Side-chain changes in a minibinder designed against a PadR family regulator

The target is a PadR family transcriptional regulator from Deinococcus.

Target sequence: MNPLKSGTIDLVLLSALRDRPRYGLEILDHINERSGGLFDMKEGSLYPALHRLVKAGWVDSEWQPSQKGGAARKVYHLTDSGLG

Starting binder sequence: MDEDRAFTPRERRLLREIRRLLLRLIRRDFGPAVAALAEKLFRGIEELPTEEAFKHLRIVYLAFGPRVSPEVNRRLRRLIEKLRREIERRKRR

Predicted structure:
């Protein structure tokens, strides 16, 4: 995979979290809707990218109860370093 | 095929202007660490085959474009379209 594609994914994920915290699949839906399908992101690209951003200290996550009563889900948000 | 060529000097000038505008927005809306990521990305984009580079550029623009004033957004759109036309003009040769 092109390493510049991973950098583009990282930047796009940061933009998707700028306005509010989101669950992983909400991030995916937001990005695909906003790009009109140009940025065809799949789950296989999403979670490794989120992991990179957490490792970089720009994104953090916390477990929250699912609205549908299922298992807790991770909500992702920008850290102070990600917001500046 | 010609779509894999490096950018011409004219195309690089357009790329630099687009980069300058996007980096200004990113620095305004995010911290210096994210701006450094974006700067590294743009340097890498300039070294890609032109079609792939242009795709990455459009993706970044769509991610950040709605956050700019209508005037800056129109300028970015115009620059991106001008770059597209330059790339397409030489592909027909």
């Amino acid at each position: 995979m092109n390493p510049l594609k991973s950098g583009t994914i990282d930047l796009v994920l940061l933009s998707a979290l700028r306005d509010r915290p989101r669950y992983g699949l909400e991030i995916l839906d937001h990005i695909n809707e906003r790009s009109g399908g140009l940025f065809d992101m799949k789950e296989g690209s999403l979670y490794p990218a989120l992991h990179r951003l957490v490792k970089a200290g720009w994104v953090d996550s916390e477990w929250q109860p699912s609205q549908k009563g299922g298992a807790a889900r991770k909500v992702y948000h920008l850290t102070d370093s990600g917001l500046g | 095929m010609d779509e894999d060529r490096a950018f011409t000097p004219r195309e690089r000038r357009l790329l630099r202007e687009i980069r300058r505008l996007l980096l200004r927005l990113i620095r305004r809306d995010f911290g210096p660490a994210v701006a450094a990521l974006a700067e590294k990305l743009f340097r890498g984009i300039e070294e890609l085959p032109t079609e792939e580079a242009f795709k990455h550029l459009r993706i970044v623009y769509l991610a950040f474009g709605p956050r700019v004033s209508p005037e800056v957004n129109r300028r970015l759109r115009r620059l991106i379209e001008k770059l597209r036309r330059e790339i397409e003009r030489r592909k027909r040769r």

All structures and binding effects described here are predicted by computation, not measured in a laboratory.

The first mutant combines D29E and K82E. Binder D29, in helix 1, makes a backbone hydrogen bond with target R18, while K82, in helix 4, has no lasting contact. Predicted engagement of the target persists essentially unchanged. E29 keeps the bond, plausibly because a backbone interaction tolerates a longer side chain, and E82 stays clear of the target. The starting sequence remains the working design.

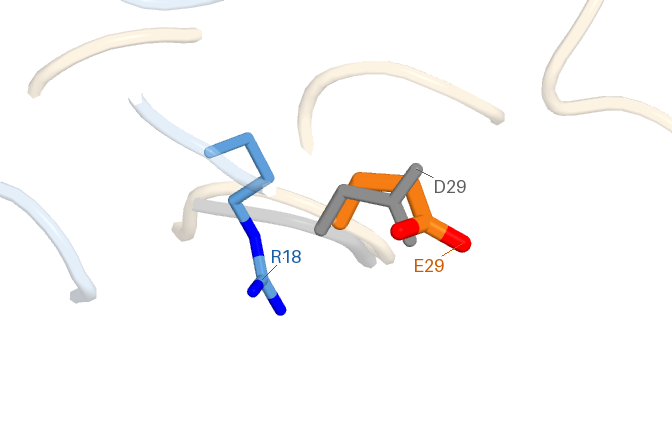
D29E beside target R18, with the old side chain in gray, the new one in orange and target residues in blue. Only one of the repeated predictions is pictured each time, with dashes for its possible hydrogen bonds; the discussion ignores those that don't recur across predictions.

The next mutant carries L41R, H56Y and L62V. In helix 2, L41 rests against target L4, G7, T8 and L11; in helix 3, H56 touches target K5 and hydrogen-bonds to T8, and L62 meets target S35. The computed effect on binding is unfavorable. No reliable bound arrangement emerges, although placing a charge on a largely nonpolar patch makes R41 a reasonable suspect.

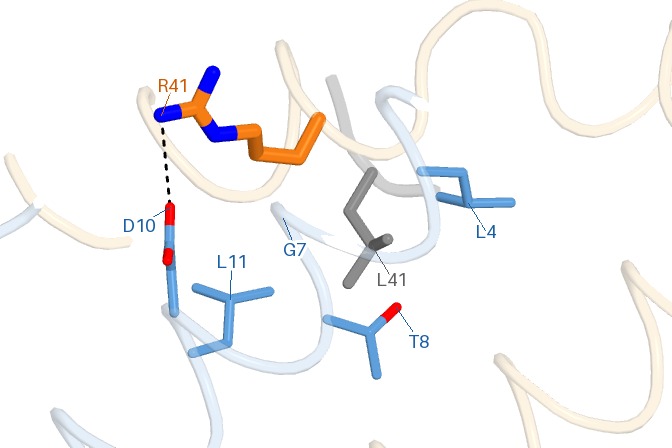
L41R with target L4, G7, T8, D10 and L11.

D29W and F30D alter neighboring binder residues: the aspartate bonded to target R18 and a loop phenylalanine lying against target L14 and R18. The modelled interaction is weakened. The binder's placement becomes uncertain, so neither mutation can be singled out.

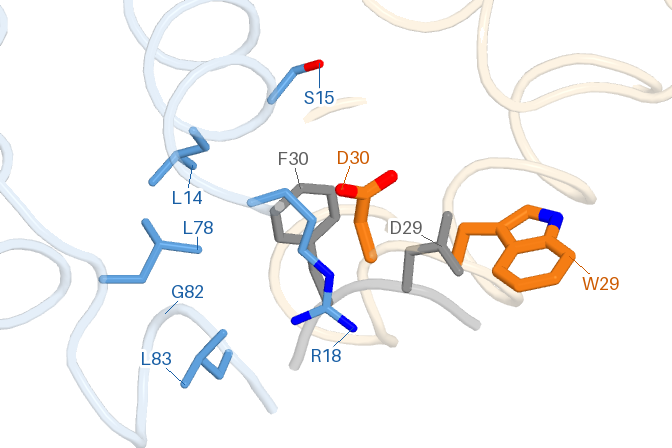
F30D and D29W with target L14, S15, R18, L78, G82 and L83.

L41F returns to the leucine over target L4, G7, T8 and L11, accompanied in helix 3 by R58Q and V60A, where the old residues contact target L38 and graze target T8, respectively. This mutant shows reduced predicted binding. F41 retains only T8 and L11, Q58 still reaches L38, A60 loses touch, and binder V34 leaves target W58. A rigid ring may fit this patch less well than leucine.

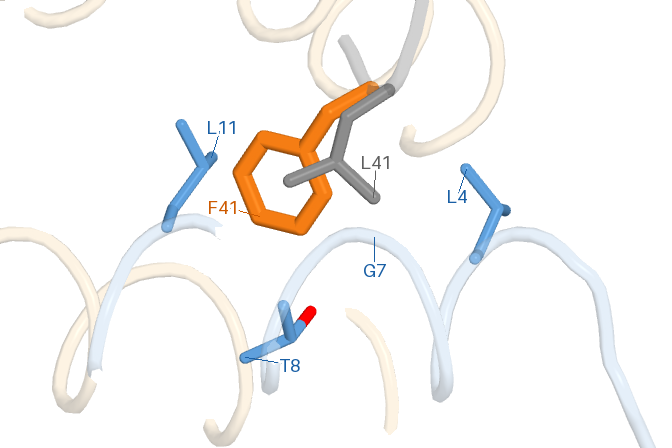
L41F with target L4, G7, T8 and L11.

F30H, A38I and V60A replace the ring against target L14 and R18, a helix 2 alanine against target L11, and the valine near target T8. The predicted outcome is a large loss of affinity. There is no dependable model of the complex, but a branched isoleucine may need more room than alanine leaves beside L11.

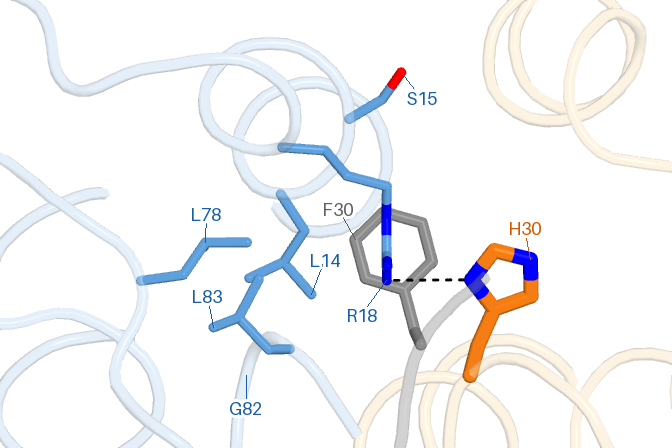
F30H with target L14, S15, R18, L78, G82 and L83.

A38R and G44W enlarge two small helix 2 residues, the alanine on target L11 and a glycine that just brushes target L4. In terms of computed binding, this is a large step backward from the working design. The docking is again unresolved. Both mutants that enlarge position 38 fare very poorly, which suggests crowding, though the tryptophan could also contribute.

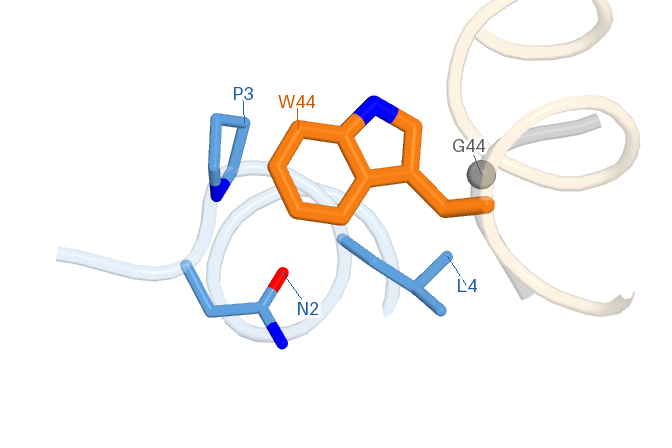
G44W with target N2, P3 and L4.

F30V, L41F and R58D change the binder residues that cover target L14 and R18, the target patch from L4 to L11, and target L38, respectively. Predicted engagement wanes. With no trustworthy structure, the cause stays open, although L41F and the loss of R58 both recur from an earlier unfavorable mutant. The working design is still the starting sequence.

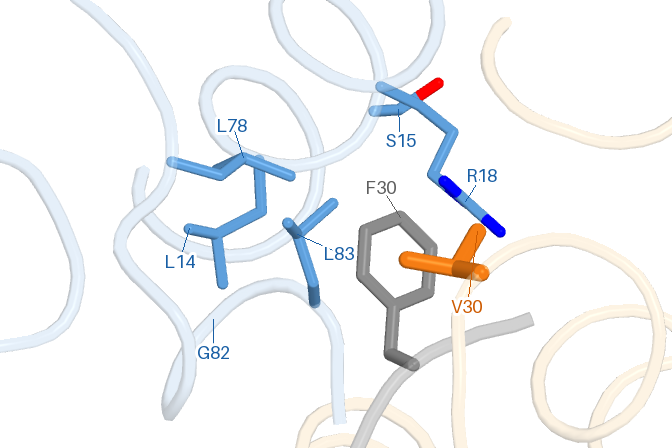
F30V with target L14, S15, R18, L78, G82 and L83.

Another mutant brings together L37R, K55Y and R90K. L37, in helix 2, lies against target L11 and W58; K55, in helix 3, scarcely reaches target L38; and R90, in helix 4, makes no stable contact. The modelled effect on binding is favorable. R37 forms a salt bridge with target D10 while staying against W58, and Y55 settles onto L38. Binder A63 gains a backbone hydrogen bond with target S15, A33 draws away from W58, and K90 remains uninvolved. Arginine probably suits a site where an acid adjoins an aromatic ring, and tyrosine offers L38 a broader surface, but their contributions cannot be separated. All three mutations enter the working design.

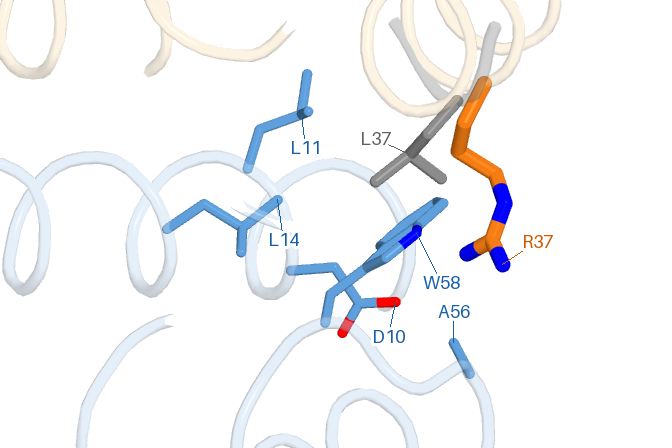
L37R with target D10, L11, L14, A56 and W58.

F30T and L48I modify two binder loop residues. F30 now touches target L78 as well as L14 and R18, and L48 contacts target L4. The predicted interaction is preserved. T30 keeps only R18, I48 still meets L4, and binder A33 returns to target W58. The ring thus appears dispensable in this setting, but neither mutation is kept.

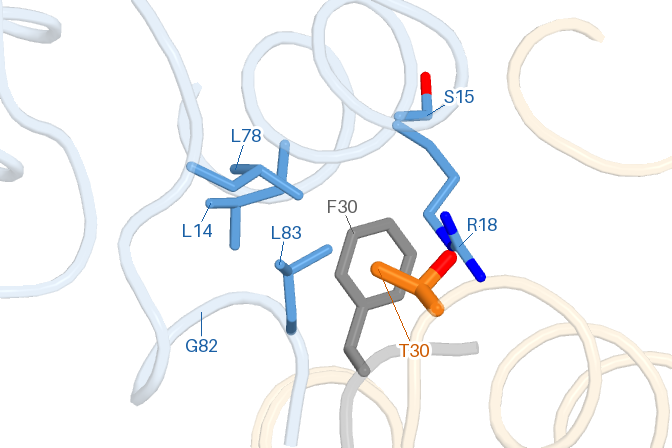
F30T with target L14, S15, R18, L78, G82 and L83.

R58M and R67Y remove two helix 3 arginines, one against target L38 and the other against the similarly charged target R18. The mutant shows reduced binding in the prediction. M58 keeps L38, while Y67 lies against target S15 and R18 and hydrogen-bonds to the S15 backbone. Binder D29 trades its backbone bond with R18 for a salt bridge. These seemingly helpful contacts do not explain the result.

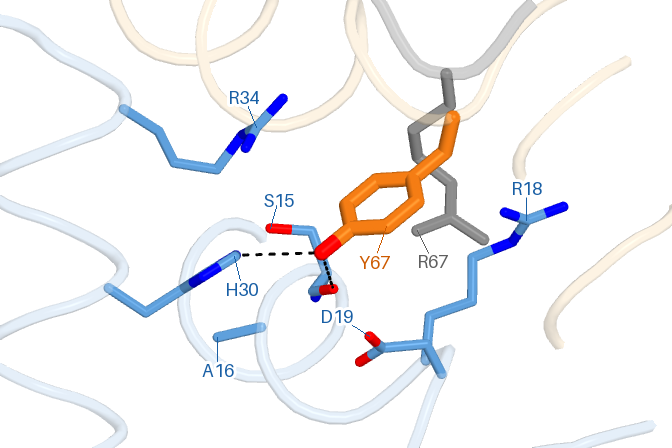
R67Y with target S15, A16, R18, D19, H30 and R34.

F30W is paired with I59L, changing the ring on target L14, R18 and L78 and a helix 3 isoleucine on target T8, L38 and F39. A loss of affinity is predicted. Both replacements keep those partners, and W30 adds target S15, but binder V34 loses target L14, and A38 and L41 lose target L11. The larger ring or the reshaped residue 59 may lift helix 2 from the surface.

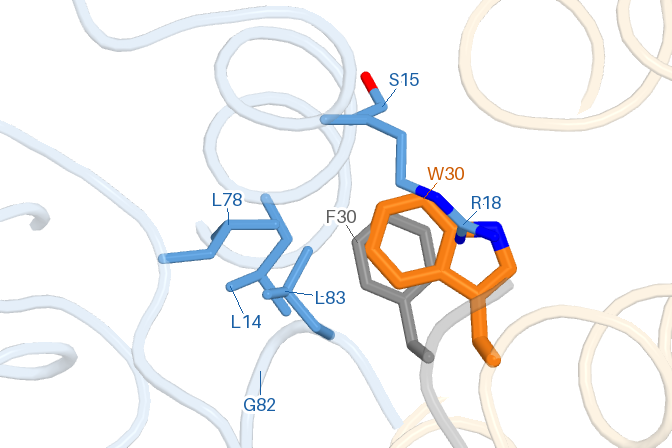
F30W with target L14, S15, R18, L78, G82 and L83.

F30D, at the position covering target L14, R18 and L78, now comes with I45Y, where a helix 2 isoleucine skims target L4. For modelled binding, this is neither a gain nor a loss. D30 forms a salt bridge with R18 and Y45 hydrogen-bonds to target T8, perhaps offsetting the lost nonpolar contacts and the loss of the bond between binder A63 and target S15. The working design stays as it is.

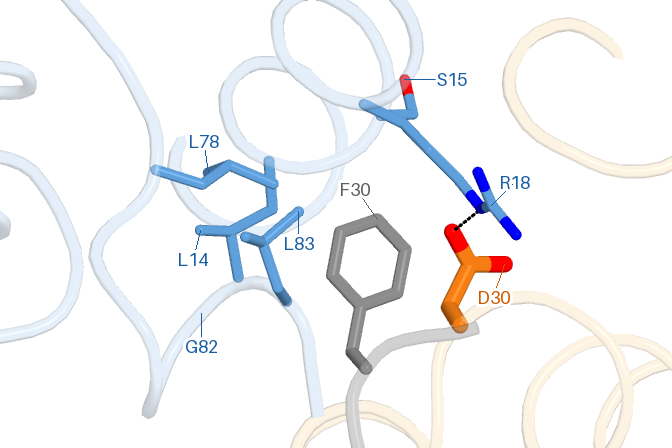
F30D with target L14, S15, R18, L78, G82 and L83.

R37I and L62M replace the arginine engaging target D10 and W58 and the leucine against target S35 and L38. Computed engagement wanes. I37 keeps W58 but cannot form the salt bridge, and binder V34 and L41 slip from target W58 and L11, respectively. M62 exchanges L38 for target V12 and a backbone hydrogen bond with target R34. The result supports a role for the charge pair without isolating it.

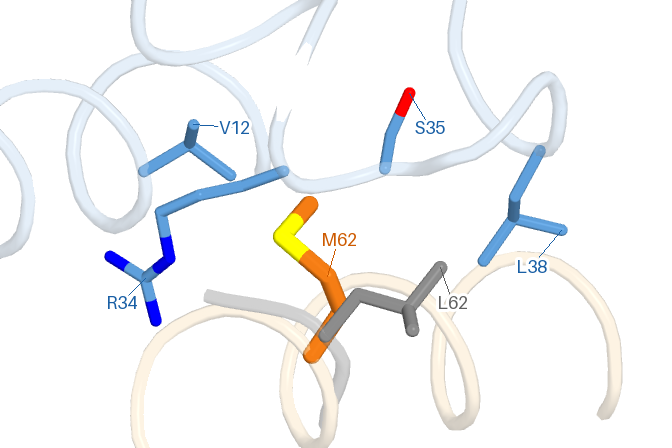
L62M with target V12, R34, S35 and L38.

A33G shortens a helix 2 residue at the fringe of target W58, and H56Q replaces the histidine that touches target K5 and bonds to T8. The predicted effect on binding is favorable. Q56 preserves both contacts, touches target L4 and hydrogen-bonds to the backbone of target P3 and K5, while G33 remains marginal. Elsewhere, binder G31 gains a backbone hydrogen bond with target G82, I26 replaces F64 against target L11, and Y55 takes over target L4 from L41 and L48. A flexible amide, able to donate and accept hydrogen bonds, likely suits this exposed backbone, though the glycine may also help the adjacent loop settle. Both mutations are carried forward.

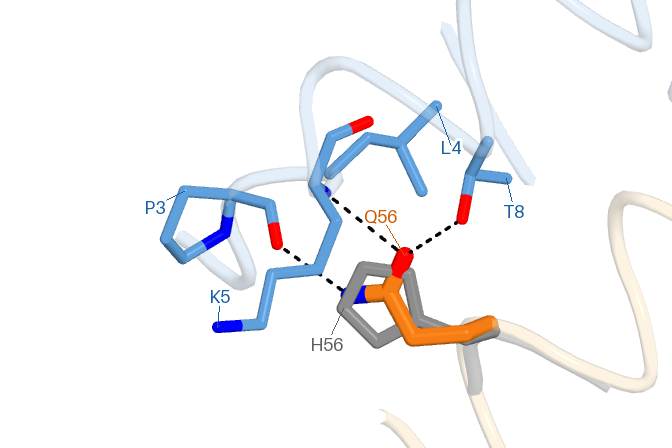
H56Q with target P3, L4, K5 and T8.

G44E and F64M alter a glycine now without a persistent contact and a helix 3 phenylalanine against target S15. The modelled interaction is strengthened. E44 only grazes target K5, and M64 only grazes S15, so direct contacts offer little explanation. Glutamate may stabilize helix 2 better than glycine or weakly attract the lysine. Both mutations join the working design.

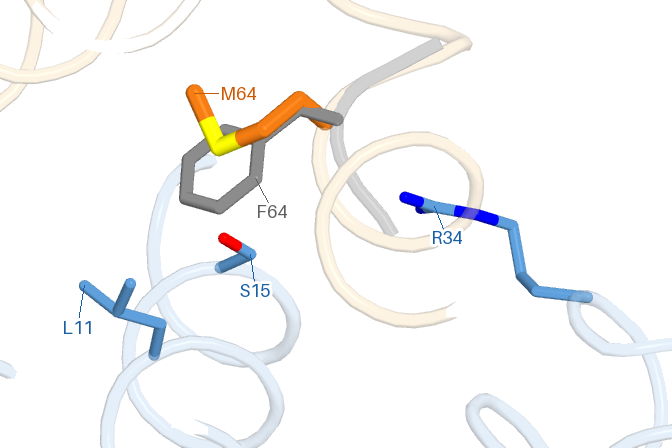
F64M with target L11, S15 and R34.

I26V, F30R and R67K affect the helix 1 isoleucine on target L11, the ring on target L14, R18 and L78, and the arginine beside R18. This mutant shows greatly reduced predicted binding. V26 no longer reaches L11, R30 brings a positive charge close to R18, and the bond between binder G31 and target G82 disappears; K67 still touches R18. Repulsion and lost packing probably act together, and the mutations are discarded.

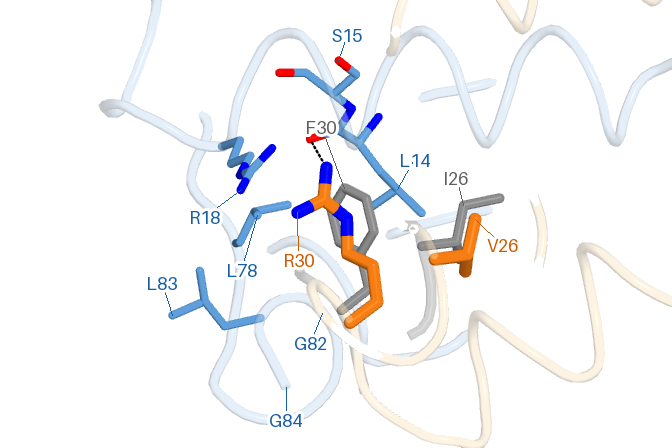
F30R and I26V with target L14, S15, R18, L78, G82, L83 and G84.

The best design overall carries A33G, L37R, G44E, K55Y, H56Q, F64M and R90K. It is predicted to bind far better than the starting design, with a confidently modelled interface.

Final binder sequence: MDEDRAFTPRERRLLREIRRLLLRLIRRDFGPGVAARAEKLFREIEELPTEEAFYQLRIVYLAMGPRVSPEVNRRLRRLIEKLRREIERKKRR

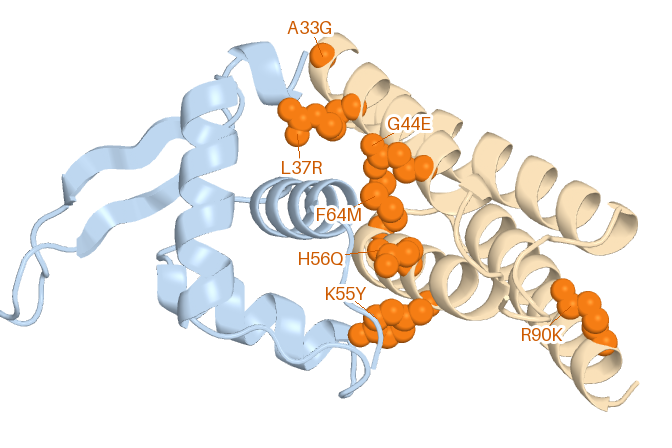
The final complex, with the target in pale blue, the binder in pale orange and side chains that differ from the start as orange spheres.

The predictions favor a nonpolar core edged by well-matched polar groups. Binder I26, A38, L41 and V60 cover target L11, V34 covers target L14 and W58, and Y55, R58, I59 and L62 surround target L38. At the edges, the favored design has arginine at 37 for target D10 and W58, and glutamine at 56 for target T8 and the nearby backbone. Position 30 can accommodate phenylalanine, threonine or aspartate, given suitable accompanying residues, but a positive charge there, facing target R18, appears best avoided. The predictions also disfavor mutants that enlarge A38 or replace L41, R58, L62 or R67, although each of these changes is tested only alongside others.